Student: A tryptophan on one of the target's strands meets several antibody side chains at once. The target is an LGFP repeat-containing protein from Mycobacteroides: MAKWNTLNDVQKKDLGAPYDNQKETLDRSGVYQQFDGGVLIYRNGEPVYFVWGKIRDTWNENQASQGKLGYPTADEVTESDGSFKSTFEHGTITFKVGDADAKVSLTN

The starting binder is an antibody Fv: VH: EVQLVQSGAEVKKPGASVKVSCKASGYNFTFSLLHWVRQAPGQGLEWIGGIYPRHGGPIYRRKFQGRVTMTADTSTSTVYMELSSLRSEDTAVYYCARLLPIDHSYWGQGTLVTVSS VL: DVQVTQSPSSLSASVGDRVTITCRSSQSVNPGRFGNTLSWYLHKPGKAPQLLIYEISNRASGVPDRFSGSGSGTDFTLTISSLQPEDFATYYCMQRRNSRLTFGQGTKVEIK

This is the structural model for those sequences.
């Protein structure tokens, strides 16, 4: 899949090597691939994004792409206060080091 | 090749703490979950918790919540597990392990912690 | 907390016997999600645990075809079709739910 070739050198280093084949999401609306550092996933017709760490765990607990948050719409960012944030079709997940759990915020 | 090398055996008195180290190499340490599992004599395998090194956010089995602390040092690719308020039933071999959801599991050599008066 | 219970706790069998070990979880396994699965491990004294079966039914590399796994939902089975002398060990199922792991209590298989 050519989408891996759009990753910059920092993203490639952070992700490491894939350890599984590409797979379709359950409803076949997207494709994902698991890596040592996380997961790359896209909705068909959209750019590829990555989700990892505790944010990926929280997203998975909410049924991942098939759940209330939907697909990621951007890569994880580090906020000015040092917390981590990932944005999804229907909300966000934030995680601050030291907290017990990540925080889900749904849009509407 | 993936290698997990643990610190040596420890003998502790009840009420003390123990800190076991696990130095990792051969894979992307920063973004990979590393687990701690123990086995007491005559008992089964027991998961203690794990840590995502980049996020520095450990995930503990609830039984150990409040007694265990896991930390990571990404500059040395080393994870630490500290268990406090030790009891004789904490005597066990402690393993760090990289346990993928698919094929392959990688285990440290184990660290015997003996808790006795 | 997830509870994982194996049956039996121990068994004795002869070489060539078919052995079945069951595993029941308090939480359903959803194999369509990353990190939500069930595995089987073999553990011999003095050695690190060895992965036998991942994702319910896939044999790990180097594992003989006499080992098979099956099941769905909350109920899972490890089968050894023809027990061999080297299969004396304690067997564990392990449920993964994201970052959280739960081992069954183990099944000790003794060869007569």
């Amino acid at each position: 899949m050519a989408k891996w070739n759009t990753l910059n050198d920092v993203q490639k280093k952070d992700l490491g090597a894939p350890y599984d084949n590409q797979k379709e999401t359950l409803d076949r609306s997207g494709v994902y691939q698991q890596f040592d550092g996380g997961v790359l996933i896209y909705r068909n017709g959209e750019p590829v994004y990555f989700v990892w760490g505790k944010i990926r765990d929280t997203w998975n607990e909410n049924q991942a792409s098939q759940g209330k948050l939907g697909y990621p719409t951007a890569d994880e960012v580090t906020e000015s206060d040092g917390s981590f944030k990932s944005t999804f079709e229907h909300g966000t997940i934030t995680f601050k080091v030291g907290d017990a759990d990540a925080k889900v915020s749904l849009t509407n | 090749e993936v290698q997990l090398v643990q610190s040596g055996a420890e003998v502790k008195k009840p009420g003390a703490s123990v800190k076991v180290s696990c130095k990792a190499s051969g894979y992307n340490f920063t973004f990979s979950l590393l687990h701690w599992v123990r086995q007491a004599p005559g008992q089964g395998l027991e998961w203690i918790g794990g840590i995502y090194p980049r996020h520095g956010g450990p995930i503990y089995r609830r039984k150990f919540q409040g007694r265990v602390t896991m930390t990571a040092d990404t500059s040395t690719s080393t994870v630490y597990m500290e268990l406090s308020s030790l009891r004789s039933e904490d005597t066990a071999v402690y393993y760090c392990a990289r346990l993928l959801p698919i094929d392959h599991s990688y285990w440290g050599q184990g660290t015997l912690v003996t808790v006795s008066s | 907390d997830v509870q994982v219970t194996q049956s039996p706790s121990s068994l004795s069998a002869s070489v060539g016997d078919r052995v079945t070990i069951t595993c029941r979880s308090s939480q359903s396994v959803n194999p369509g999600r990353f990190g939500n699965t069930l595995s089987w491990y073999l553990h011999k004294p003095g050695k690190a645990p060895q992965l036998l079966i991942y994702e319910i039914s896939n044999r790990a590399s180097g594992v003989p075809d006499r080992f098979s796994g099956s099941g769905s939902g909350t109920d899972f089975t490890l089968t050894i079709s023809s027990l061999q002398p080297e299969d004396f060990a304690t067997y564990y199922c392990m449920q993964r739910r994201n970052s959280r792991l739960t081992f069954g209590q183990g099944t000790k298989v003794e060869i007569k």

What surrounds that tryptophan?

Tutor: Target W52 lies against VH F31, R54 and H55. Numbering runs sequentially along each chain. All structures and outcomes here are computed predictions, untested by experiment.

Student: What does VH H55F do in round one?

Tutor: It is disfavored by the calculation. This CDR-H2 histidine packs against target W52, G53, F84 and F95 and hydrogen-bonds to the K54 backbone. Phenylalanine yields no reliable pose, perhaps because its ring cannot supply that bond.

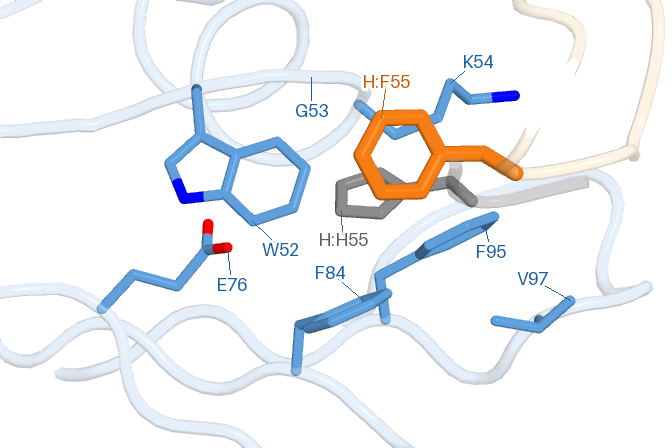
VH H55F, old side chain gray and new orange, with target residues including W52, K54 and F84 in blue. Each close-up shows one of several predicted models, with close polar atoms joined by dashes; the text goes by what most predictions agree on, which may be fewer bonds.

Student: And VH I102F, in CDR-H3?

Tutor: Predicted affinity rises sharply. Isoleucine touches target Y19 and D20; phenylalanine keeps both and adds P18, Q34 and F35. The broad ring probably covers this patch more fully. This becomes the working design.

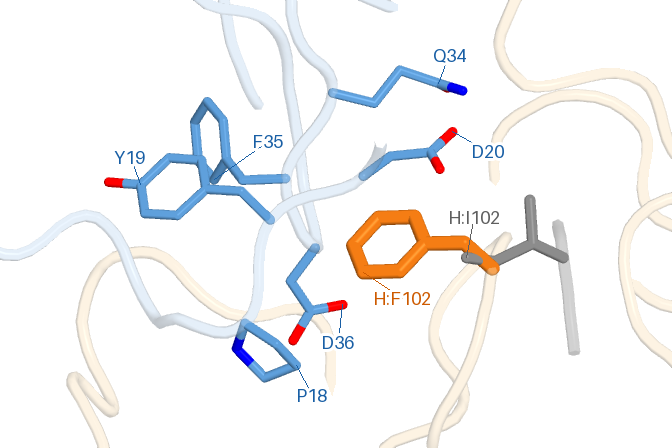
VH I102F beside target P18, Y19, D20, Q34 and F35.

Student: What about VL G35R?

Tutor: It comes out behind in the prediction. The CDR-L1 glycine's backbone hydrogen-bonds to target Q34. Arginine bonds to target Y19 instead and lies against R56, where the two positive charges likely repel.

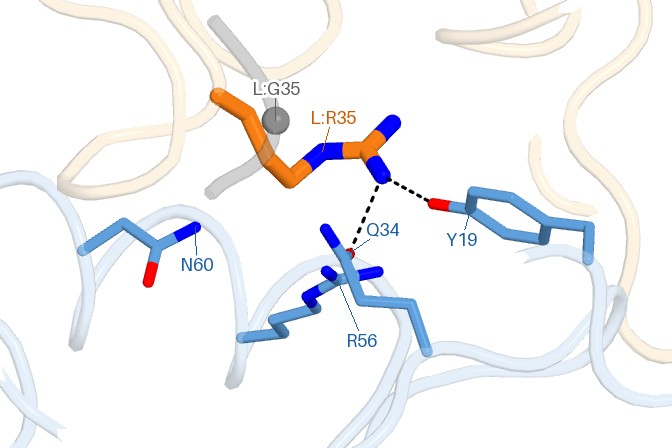
VL G35R with target Y19, Q34 and R56.

Student: How does VH R54M fare?

Tutor: It is predicted to be very damaging. The CDR-H2 arginine rests on target W52 and F84, forms a salt bridge with E76 and hydrogen-bonds to T78. Methionine gives no dependable pose, so which loss matters is unclear.

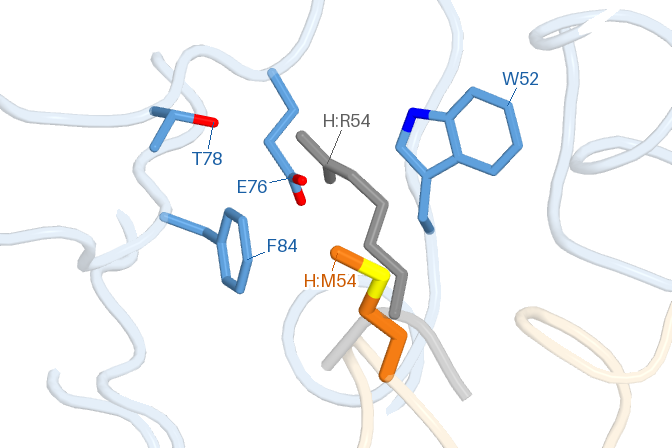
VH R54M with target W52, E76, T78 and F84.

Student: And VL R33L, in CDR-L1?

Tutor: That edit is favored by the calculation and joins the working design. Arginine's hydrogen bond to the target N60 backbone gives way to leucine packing against N60 and Q63. Even these polar residues offer carbon surfaces, which may suit a compact nonpolar neighbor.

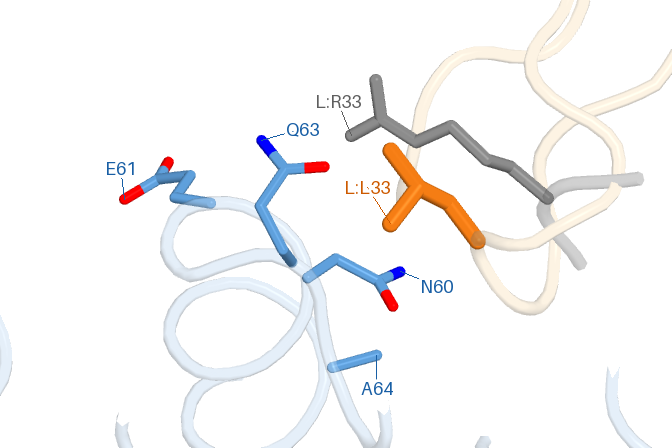
VL R33L near target N60 and Q63.

Student: What happens with VH G56R?

Tutor: Predicted affinity falls steeply. This CDR-H2 glycine has no lasting target contact. Arginine reaches target V97, but packing elsewhere against target W52, D36 and P18 is lost, suggesting that the bulk disturbs the wider fit.

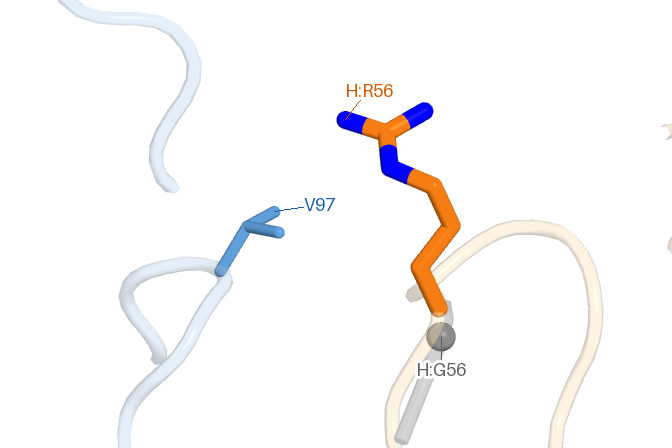
VH G56R with target V97.

Student: What about VH F31G, in CDR-H1?

Tutor: The calculation strongly disfavors it. Phenylalanine packs against target D14, L15 and W52, whereas glycine only grazes K13 through G16 and D36. The pose shifts, and VH H55 loses its bond to target K54. The ring seems to help seat the binder.

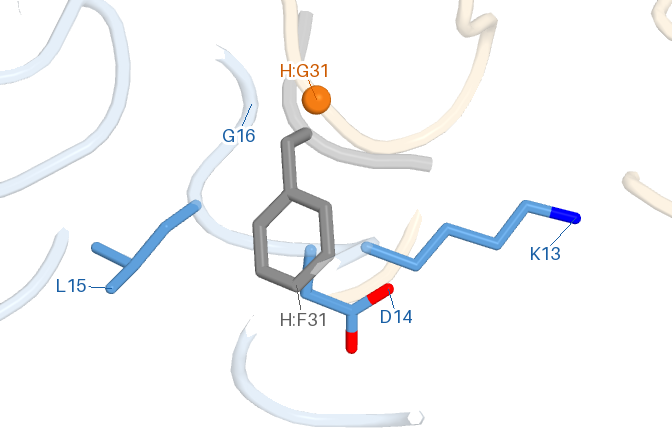
VH F31G, with the old binder laid onto the new pose, near target K13, D14, L15 and G16.

Student: And VL F34P?

Tutor: It comes out far behind in the prediction. This CDR-L1 ring nestles among target Y32, V39, I41, W59 and A64. Proline retains the backbone hydrogen bond to target N60 but packs only against Y32 and Q34, presumably leaving a hydrophobic pocket underfilled.

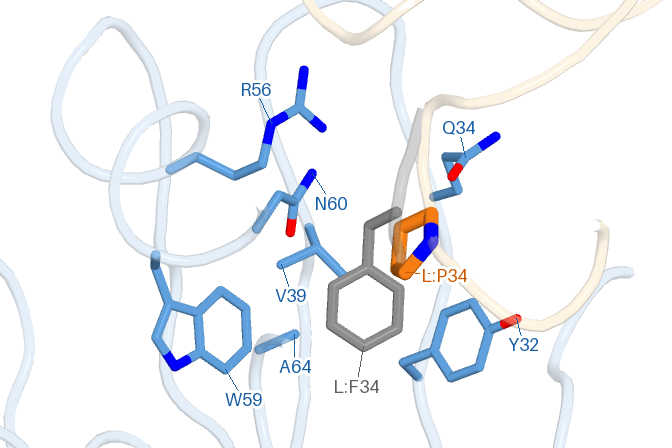
VL F34P with target Y32, Q34, V39, W59 and N60.

Student: What does VH S32R do?

Tutor: Predicted affinity falls a long way. The CDR-H1 serine hydrogen-bonds to target D36. Arginine makes a salt bridge there, but VH R98 stops packing against that aspartate, and VH L100 and F102 lose target P18. Crowding may outweigh the new charge pair.

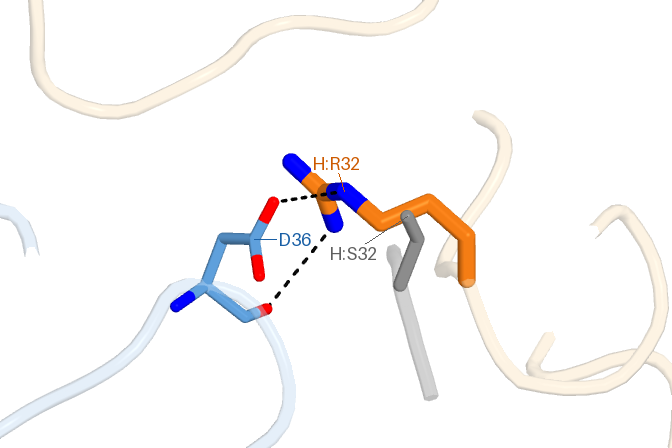
VH S32R beside target D36.

Student: How about VH Y106I, in CDR-H3?

Tutor: It is disfavored by the calculation. Tyrosine only brushes target P18, and isoleucine makes no persistent contact. So small a difference hardly explains the result.

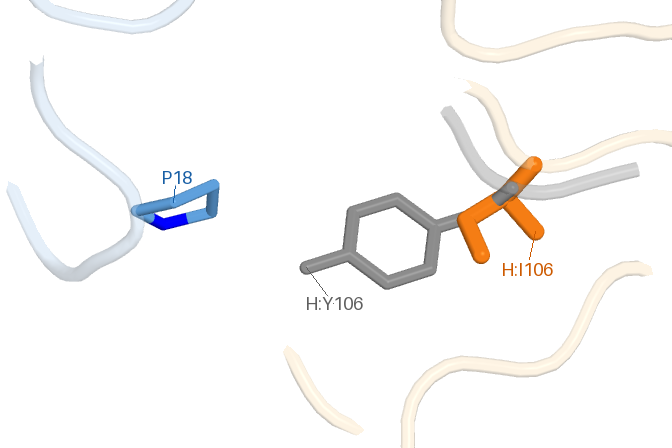
VH Y106I with target P18.

Student: And VH Y106V?

Tutor: It also comes out behind in the prediction. The faint touch on target P18 disappears, as does packing by VH H55 against target K54 and by VH R98 against target D36. The effect may be indirect.

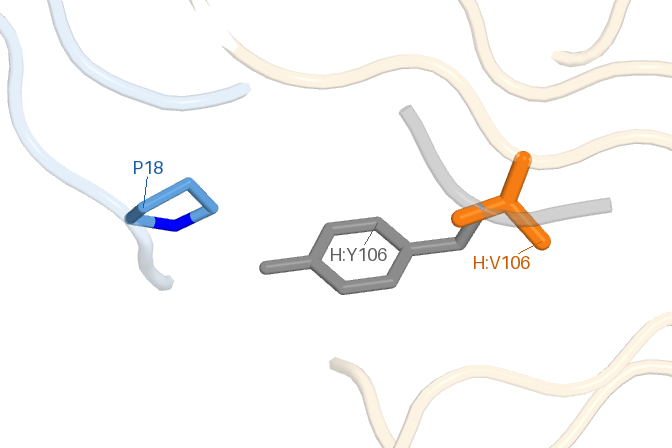
VH Y106V with target P18.

Student: What about VH R54F?

Tutor: It is predicted to be tolerated, with about no change, so the working design keeps arginine. In the current pose, arginine simply rests on target W52; phenylalanine touches W52 and F84. Charge therefore looks dispensable. Both side chains have flat groups that methionine lacks, which may matter, although methionine appears in an earlier background.

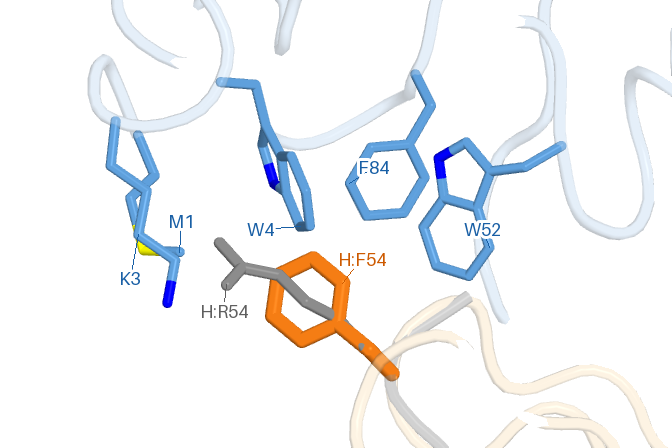
VH R54F with target residues including W52 and F84.

Student: How does the round with VH S32T go?

Tutor: The edit is predicted to be severely damaging. Threonine touches target D36 without making serine's hydrogen bond, despite having a hydroxyl too. Together with arginine's result, this suggests little room for anything larger than serine.

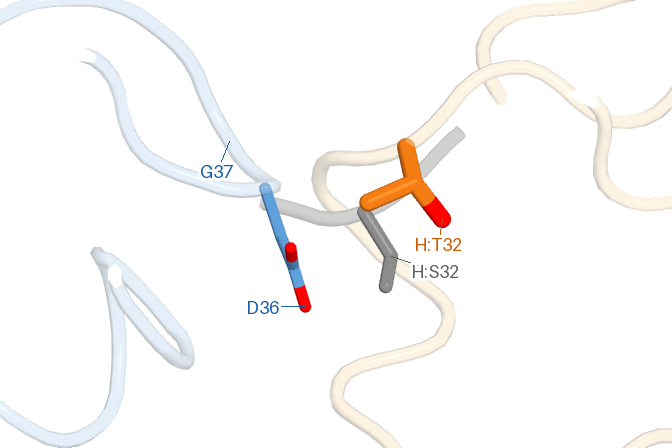
VH S32T beside target D36 and G37.

Student: And VH F102Y?

Tutor: Predicted affinity falls sharply. Of phenylalanine's partners, target P18, Y19, D20, Q34 and F35, tyrosine keeps only Y19. Its added hydroxyl probably prevents the ring from settling into the same space.

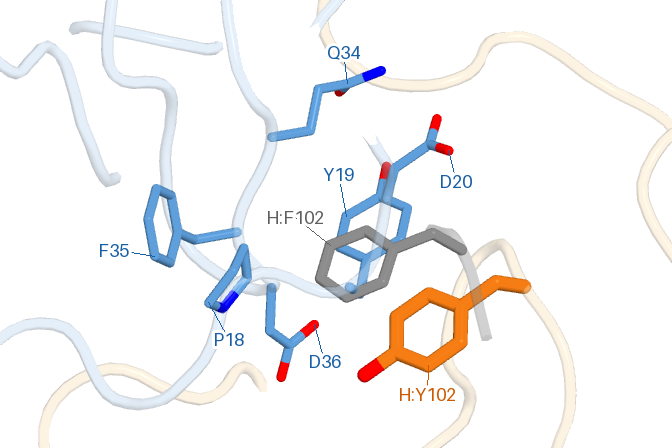
VH F102Y with target P18, Y19, D20, Q34 and F35.

Student: What does VH Y106R do?

Tutor: It is heavily disfavored by the calculation. Arginine loses the light contact with target P18, and other binder residues lose packing against target W52, K54 and D36. Given all three replacements, tyrosine may support the loop's shape, though the contacts cannot establish that.

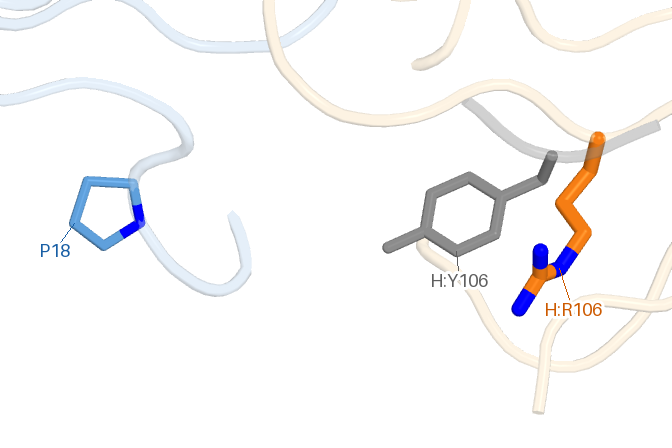
VH Y106R with target P18.

Student: What about VH P53V, in CDR-H2?

Tutor: It is predicted to be advantageous and enters the working design. Proline has no stable target contact, and valine merely skims target W52. Neighboring VH Y52 gains packing against target G37, so the benefit may come from a subtle loop adjustment.

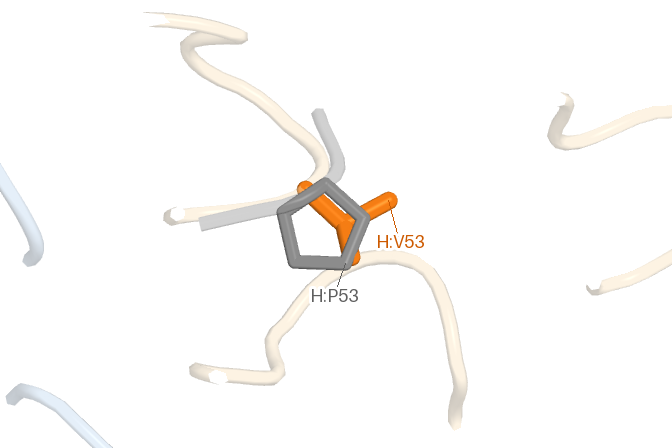
VH P53V, with no target residue close enough to be drawn.

Student: And VH R98K, in CDR-H3?

Tutor: Predicted affinity holds about level, and arginine stays. Lysine preserves the packing and salt bridge with target D36 but drops the hydrogen bond to the A17 backbone. The positive charge appears to be the important part.

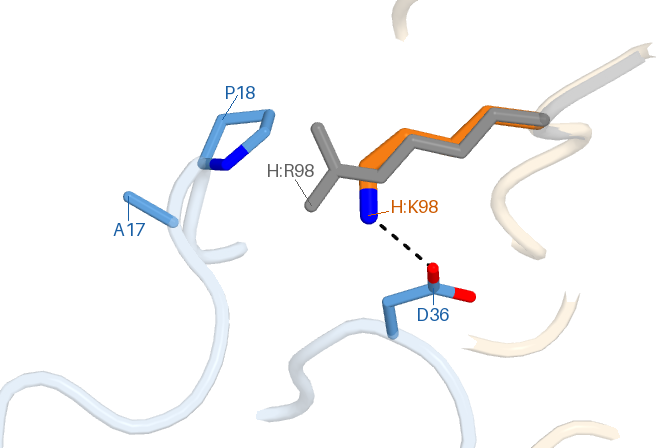
VH R98K with target A17, P18 and D36.

Student: Which design is best overall?

Tutor: The one carrying VH P53V+I102F and VL R33L comes out far ahead of the start in the prediction, with a confidently modelled interface: VH: EVQLVQSGAEVKKPGASVKVSCKASGYNFTFSLLHWVRQAPGQGLEWIGGIYVRHGGPIYRRKFQGRVTMTADTSTSTVYMELSSLRSEDTAVYYCARLLPFDHSYWGQGTLVTVSS VL: DVQVTQSPSSLSASVGDRVTITCRSSQSVNPGLFGNTLSWYLHKPGKAPQLLIYEISNRASGVPDRFSGSGSGTDFTLTISSLQPEDFATYYCMQRRNSRLTFGQGTKVEIK

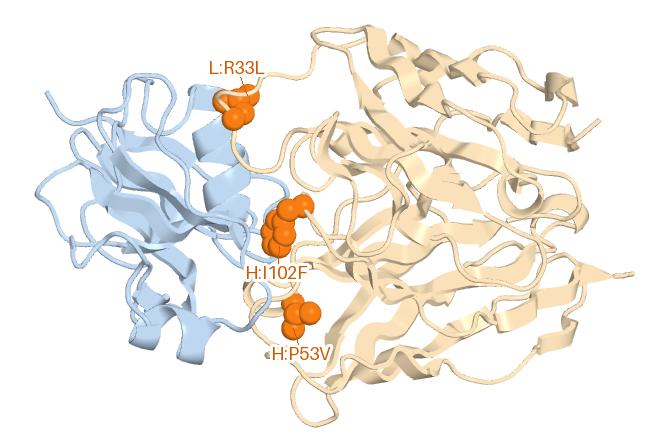
The whole final complex, target pale blue and binder pale orange, with side chains that differ from the start as orange spheres.

Student: So what does this target want from a binder?

Tutor: The predictions favor well-fitted rings: VH F102 across target P18, Y19 and F35; VL F34 among target Y32, V39, I41 and W59; and VH F31 against target L15 and W52. Around that tryptophan, they also favor histidine at VH 55, which both packs and hydrogen-bonds, arginine or phenylalanine at VH 54, and valine over proline at VH 53. Target D36 is best served by a small serine at VH 32 and a positive charge at VH 98, while leucine at VL 33 suits target N60 and Q63. VH Y52 and VL N98 and S99 hydrogen-bond to target D57, though no edit tests them.

The predictions argue against stripping the rings from VH 31 or VL 34, adding a hydroxyl at VH 102, enlarging VH S32, or putting arginine in place of VH G56 or VL G35. They also favor keeping VH Y106, even though it scarcely meets the target.